# Side-chain swaps in a nanobody against an Acinetobacter DUF4440 protein

The target is a DUF4440 domain-containing protein from Acinetobacter.

Target sequence: MAKATTPEQIPYLFQTAWNEHDMATFASLFCEDASFVNRFGHYVKGIKEIVALHVPIHETIYRDSTLQNEIIELSPITDEVVIIHFWSRLTAGLAHPAGVYQVDTLILAVLIKQQESWLIRALENVTLTNPRTGEAILRDD

Starting nanobody, numbered sequentially along the chain: QLQLVESGGGLVQAGGSMRLSCAASRNIGNPLNGWHRQAPGKQRELVAKIEGGRTNEADSVKGRFTISRDNTKNTVYLQMNSLKVEDTAVYYCAALDLRTEKVYWGQGTQVTVSS

Folding the sequences together gives this model.
């Protein structure tokens, strides 16, 4: 079981679990009572509900998808609580009804330290959008 | 739940036109809709998609095929003009409910373009 010994590891462990479509490893990144909001505004709470949100999409529309994550900023609050912001680029594959496409999102996660491991206590995901049209856009590289 | 019913396929001569319909059994808000096709021995490919009033057609059909949606009928259309023999395939409609991320596929309708 991969454990985050630093908070900076969380975005990359998240990416790896997603890209391997390994929902057991994905679930292990979260606190038991974690809250999760996906890029569409769907709110769930608890590991069981987070897995239920993700298993079907990893078996269907995202089974050949990948993430590429990039840290923006770590904001320490206490020795045991950190806020992290990171970019996440989703590349959807041929399994998706829209065909191959990319979307950029900005993720905020509240991380807590439990017994030398860092876990996600709360995560919220926001699609990068054009404020005039509401359309999803990609950030400049 | 949600069922997608395709209609409008069949046999058509090259150069002809045909319109496919995909009726949803209920409203799912503002979904992403797509038409895909699969020719014998080929991988399934996206033909056209529509989301939020914006449309995209694959390069191989651009200018000949047009996707549209009638929200009052929960129906998505694929207007196919200037049909070619290489357009022969089974055509599938898809709907992605953006609120739940559930995907739905129709059973497929055969389009055969004869020379």
């Amino acid at each position: 079981m991969a454990k985050a010994t630093t908070p900076e590891q969380i975005p990359y462990l998240f990416q790896t679990a997603w890209n391997e479509h390994d929902m057991a490893t994905f679930a292990s990144l979260f606190c038991e009572d974690a809250s999760f909001v996906n890029r569409f505004g769907h709110y769930v709470k608890g590991i069981k509900e987070i897995v239920a949100l993700h298993v079907p999409i990893h078996e269907t529309i995202y089974r050949d998808s990948t993430l590429q994550n990039e840290i923006i900023e770590l904001s320490p609050i206490t020795d045991e609580v950190v806020i992290i912001h990171f970019w996440s680029r989703l590349t959807a594959g041929l399994a998706h009804p829209a065909g191959v496409y990319q979307v950029d999102t900005l993720i905020l996660a509240v991380l807590i330290k439990q017994q030398e491991s860092w876990l996600i206590r709360a995560l919220e995901n926001v699609t990068l959008t054009n404020p005039r049209t509401g359309e999803a856009i990609l950030r400049d590289d | 739940q949600l069922q997608l019913v395709e209609s409008g396929g069949g046999l058509v001569q090259a150069g002809g036109s045909m319109r496919l319909s995909c009726a949803a059994s209920r409203n799912i808000g503002n979904p992403l809709n797509g038409w895909h096709r699969q020719a014998p021995g080929k991988q399934r490919e996206l033909v056209a998609k529509i989301e939020g009033g914006r449309t995209n057609e694959a390069d191989s059909v651009k200018g000949r095929f047009t996707i549209s949606r009638d929200n009052t009928k929960n129906t998505v259309y694929l207007q196919m003009n200037s049909l070619k023999v290489e357009d022969t395939a089974v055509y599938y409609c898809a709907a992605l409910d953006l609120r739940t991320e559930k995907v739905y596929w129709g059973q497929g309708t055969q389009v055969t373009v004869s020379s």

All the structures and binding outcomes here are computed predictions rather than measurements.

## CDR1 and the target's P97–A98 loop

The first step, L32Y in the nanobody's CDR1, is predicted to destabilize the complex. The leucine lies against target P97 and A98, and tyrosine keeps those contacts while hydrogen bonding to the backbone of both. CDR3 contacts change too: the binder's R99 backbone bonds to target N38, and binder E101 gains a salt bridge with R39 and contact with Y62. However, E101 loses target I57 and binder L96 loses target P97. The larger ring may disturb the fit by more than the new bonds repay, and the starting design remains the parent sequence.

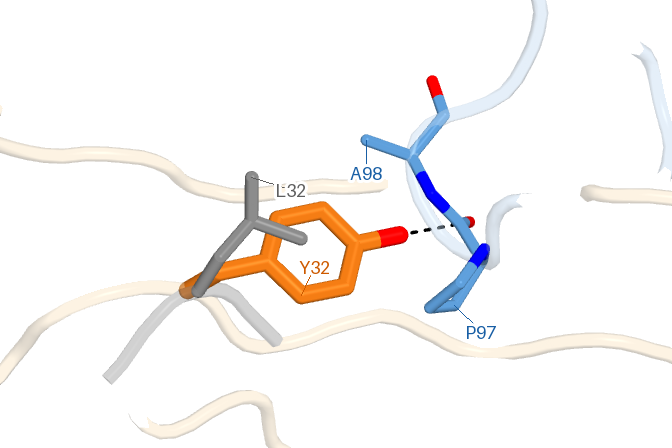
L32Y beside target P97 and A98, with the old side chain in gray, the new one in orange and target residues in blue. Only one of the repeated predictions is pictured each time, with dashes for its possible hydrogen bonds; a bond that most other predictions lack is treated as absent in the text.

## CDR3 at target F40 and H42

Swapping in an aromatic ring with R99Y is predicted to be advantageous. Arginine only grazes target H42, whereas tyrosine rests against it, and binder E101 also gains close contact with target Y62. A flat ring probably offers the histidine a better surface than a flexible, charged chain does. Y99 enters the parent sequence.

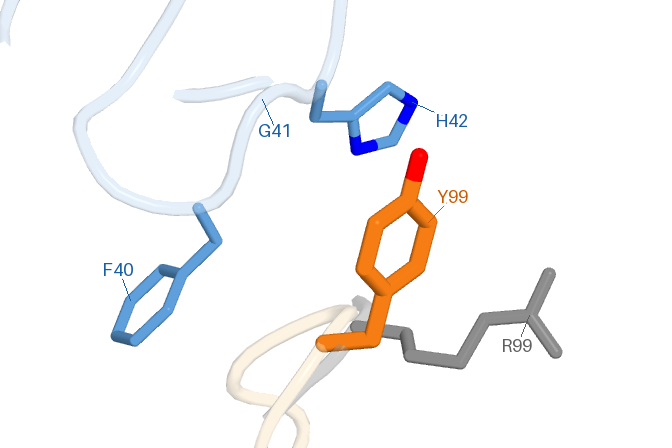
R99Y with target F40, G41 and H42.

Next door, T100P is predicted to stabilize the complex. Threonine has no lasting contact with the target, but proline settles against target H42, and binder L98 now meets target F40. Proline restricts the backbone, so it may both supply a small nonpolar surface and hold CDR3 in a shape that presents its neighbours well. The swap is carried forward with Y99.

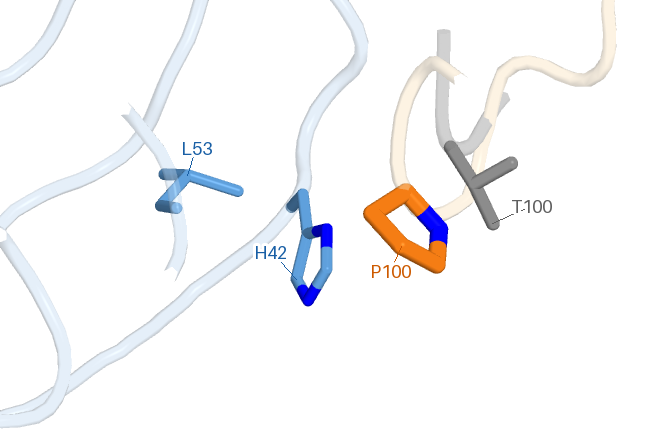
T100P with target H42 and L53.

Another proline, L98P, is predicted to be severely damaging. The leucine's contact with target F40 gives way to a faint brush with H42, and binder P100 loses its own hold on that histidine. Proline likely lacks the reach to cover F40 and may bend the loop unfavorably here. The parent sequence keeps L98.

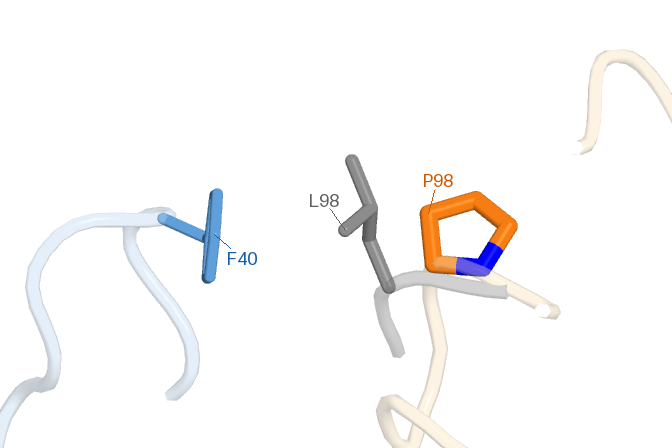
L98P with target F40.

## Position 31 in CDR1

The swap P31L is predicted to be tolerated, leaving binding about the same. Neither proline nor leucine makes steady contact with the target, which is consistent with a neutral result. It is not carried forward.

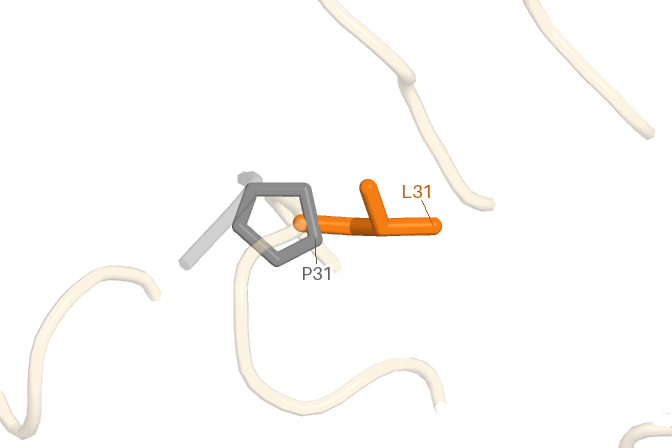
P31L, with no target residue near enough to be drawn.

With P31F at the same position, the nanobody is predicted to bind better. Phenylalanine makes no steady target contact either, and the only change at the interface is that binder L32 loses target P97, so the contacts do not explain the gain. Since leucine is neutral, simply removing proline seems insufficient. F31 joins Y99 and P100 in the parent sequence.

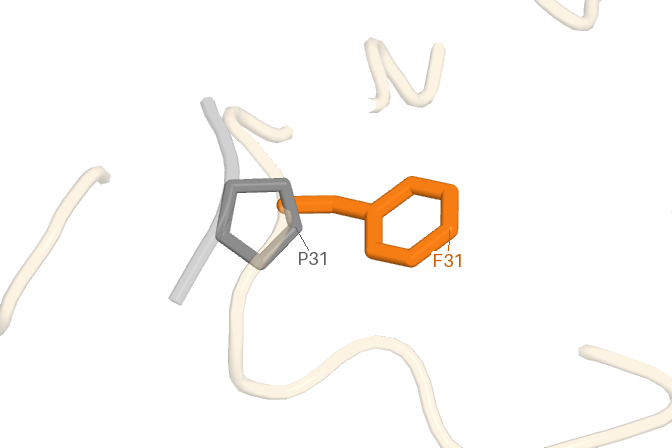
P31F, with no target residue near enough to be drawn.

## CDR3 along target F40, H42, I61 and Y62

The next step, E101G, is predicted to destabilize the complex greatly. The glutamate fits against target F40, I61 and Y62 and hydrogen bonds to Y62. With glycine, the nanobody cannot be placed reliably on the target, so there are no new contacts to read. Deleting the side chain presumably removes an anchor that combines nonpolar contact with a polar tip. E101 stays.

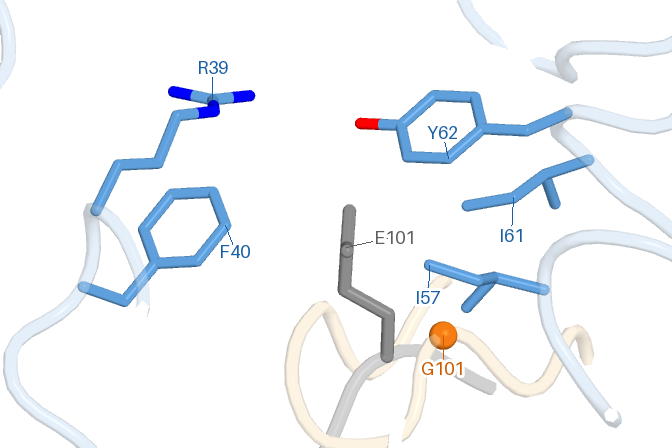
E101G with target R39, F40, I57, I61 and Y62.

The Y99T variant is predicted to bind worse. Where tyrosine lies against target H42, threonine only skims F40 and H42. It still has a hydroxyl, but on a short, branched side chain. Taken with the arginine result, this suggests that a broad ring is what suits the histidine, and Y99 is retained.

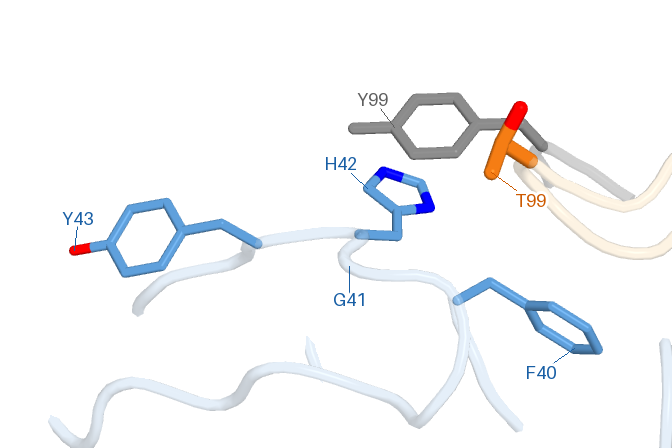
Y99T with target F40, G41, H42 and Y43.

L98F is predicted to be advantageous. Both leucine and phenylalanine contact target F40, so the partner is unchanged and the difference probably lies in how well it is covered. An aromatic ring can offer F40 a wider hydrophobic face than leucine, and much more than proline. The parent sequence now carries F31, F98, Y99 and P100.

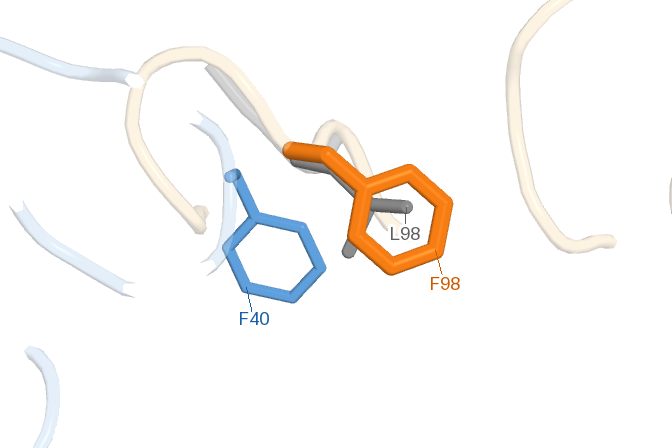
L98F with target F40.

## CDR1 beside target A98

Back in CDR1, L32V is predicted to make binding far worse. Leucine sits against target A98, while valine, one carbon shorter, hardly reaches it. Binder L96 also loses target I61. Since both side chains are hydrophobic, length and branching seem to matter here, perhaps partly by supporting CDR3. L32 is kept.

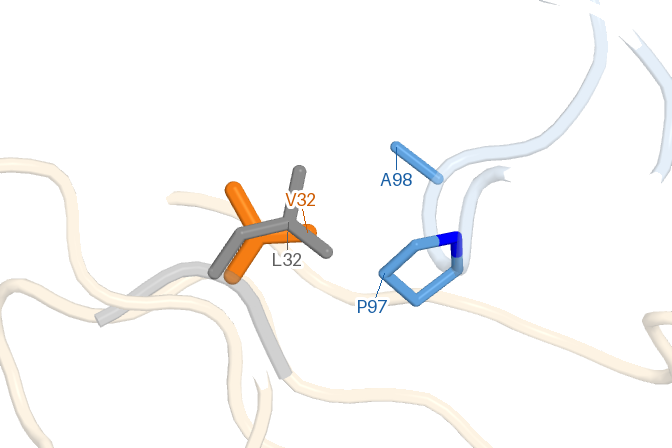
L32V with target P97 and A98.

## Polar groups in CDR3

Removing a hydroxyl with Y99F is predicted to be tolerated, with essentially no change. Phenylalanine preserves the contact with target H42 and adds one with G41. This supports the inference that the ring does the work at position 99 and the hydroxyl is dispensable. The parent sequence keeps its tyrosine.

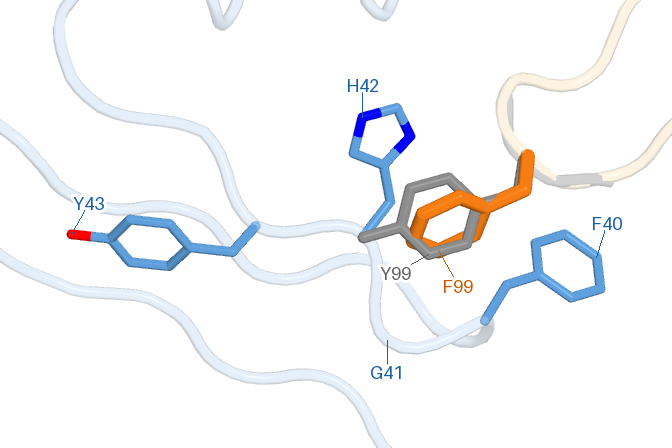
Y99F with target F40, G41, H42 and Y43.

The swap E101V is predicted to be highly damaging. As with glycine, no dependable bound arrangement emerges. Target F40, I61 and Y62 might look suited to a hydrophobic partner, but valine has neither the glutamate's length nor a group that can hydrogen bond to Y62. Either loss could be responsible, and these swaps do not separate them. E101 again stays.

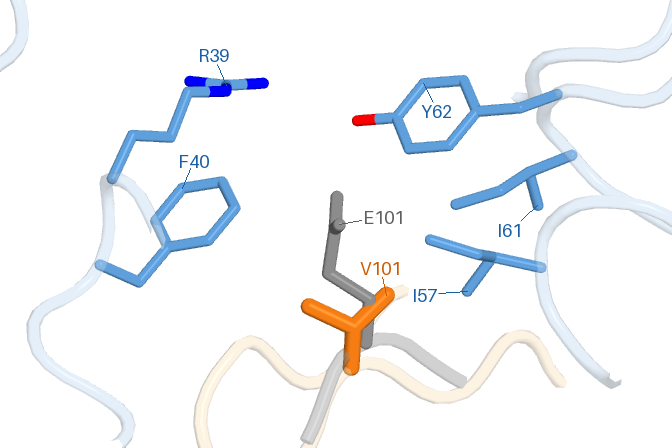
E101V laid onto the parent sequence's pose, with target R39, F40, I57, I61 and Y62.

## Around target P97

Tried again on the present parent sequence, L32Y is still predicted to destabilize the complex. Leucine here contacts only target A98, while tyrosine adds P97 and a hydrogen bond to its backbone. Binder Y99 also reaches target F40 and bonds to its backbone. In exchange, binder L46 and K49 lose their close fit against A98, and binder L96 loses P97. The bulky ring seems to unsettle the grip of other residues on this target loop, and leucine remains.

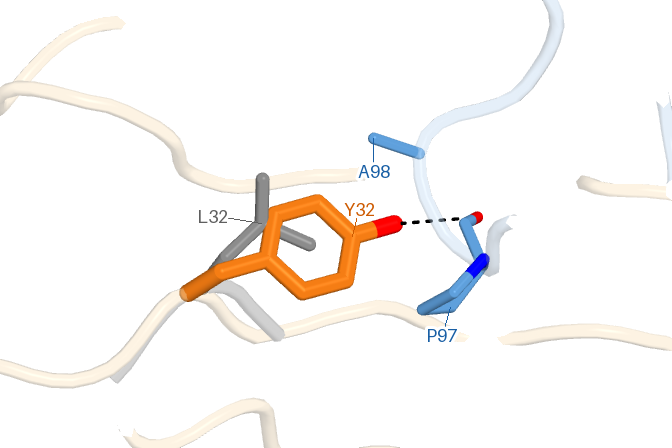
L32Y with target P97 and A98.

In CDR3, V103N is predicted to weaken binding. Valine bridges target I61 and P97, whereas asparagine keeps only P97. Binder L96 also loses I61, and binder P100 loses target H42. A polar amide is probably a poor match for these nonpolar neighbours, with effects that spread along the loop. V103 is retained.

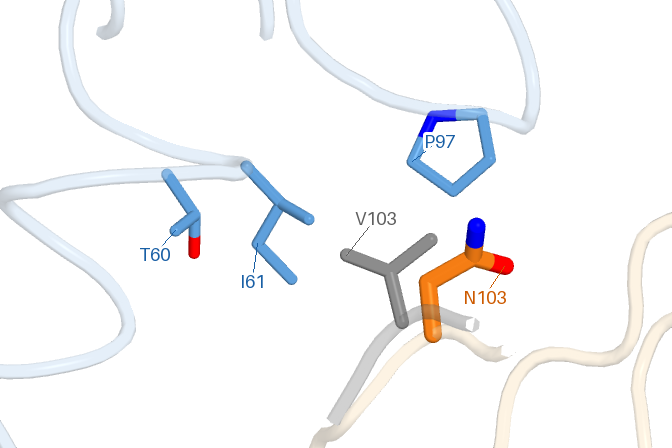
V103N with target T60, I61 and P97.

## Position 100 and target H42

The P100Q variant is predicted to bind much worse. Proline rests against target H42, but glutamine makes only glancing contact. Binder Y99 gains target F40, while binder R54 in CDR2 loses its snug contact with target E135. Both threonine and glutamine fall short of proline, which points to its compact ring, its backbone constraint or both. P100 stays in the parent sequence.

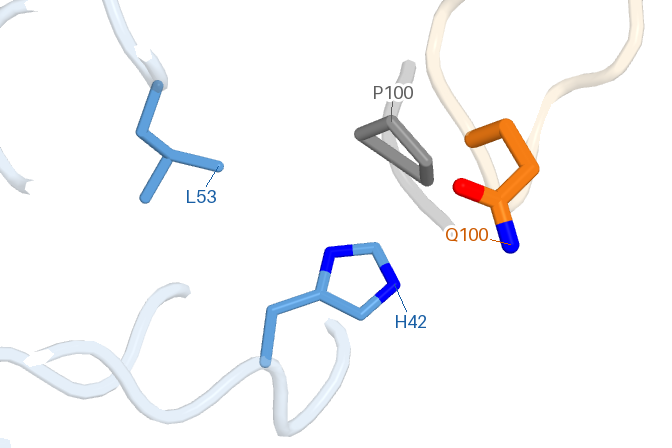
P100Q with target H42 and L53.

## The whole interface

The best design combines P31F, L98F, R99Y and T100P, and is predicted to bind far better than the starting nanobody, with a confidently modelled interface.

Final sequence: QLQLVESGGGLVQAGGSMRLSCAASRNIGNFLNGWHRQAPGKQRELVAKIEGGRTNEADSVKGRFTISRDNTKNTVYLQMNSLKVEDTAVYYCAALDFYPEKVYWGQGTQVTVSS

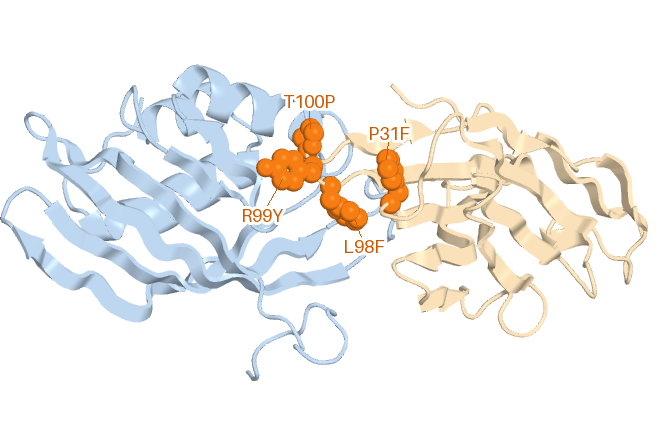
The final complex, with the target in pale blue, the binder in pale orange and the side chains that differ from the start as orange spheres.

The predictions favor a CDR3 that presents rings to target F40 and H42: phenylalanine at 98, tyrosine or phenylalanine at 99, and proline at 100. Beside them they favor glutamate at 101, which lies against target F40, I61 and Y62 and hydrogen bonds to Y62. The binder's nonpolar L96 and V103 span target I61 and P97.

At target A98, leucine is the best fit tried for binder position 32. Binder H36 and K49 hydrogen bond to the backbone of target P97 and A98, respectively, while binder L46 touches A98 and binder R54 forms a salt bridge with target E135. Like L96, these four are never swapped, so their preferences are untested. Phenylalanine at 31 is favored without any steady target contact.

The predictions argue against glycine or valine at 101, proline at 98, arginine or threonine at 99, threonine or glutamine at 100, and asparagine at 103. At 32 they disfavor both the shorter valine and the larger tyrosine, whose extra hydrogen bonds come with a loss of close contacts elsewhere.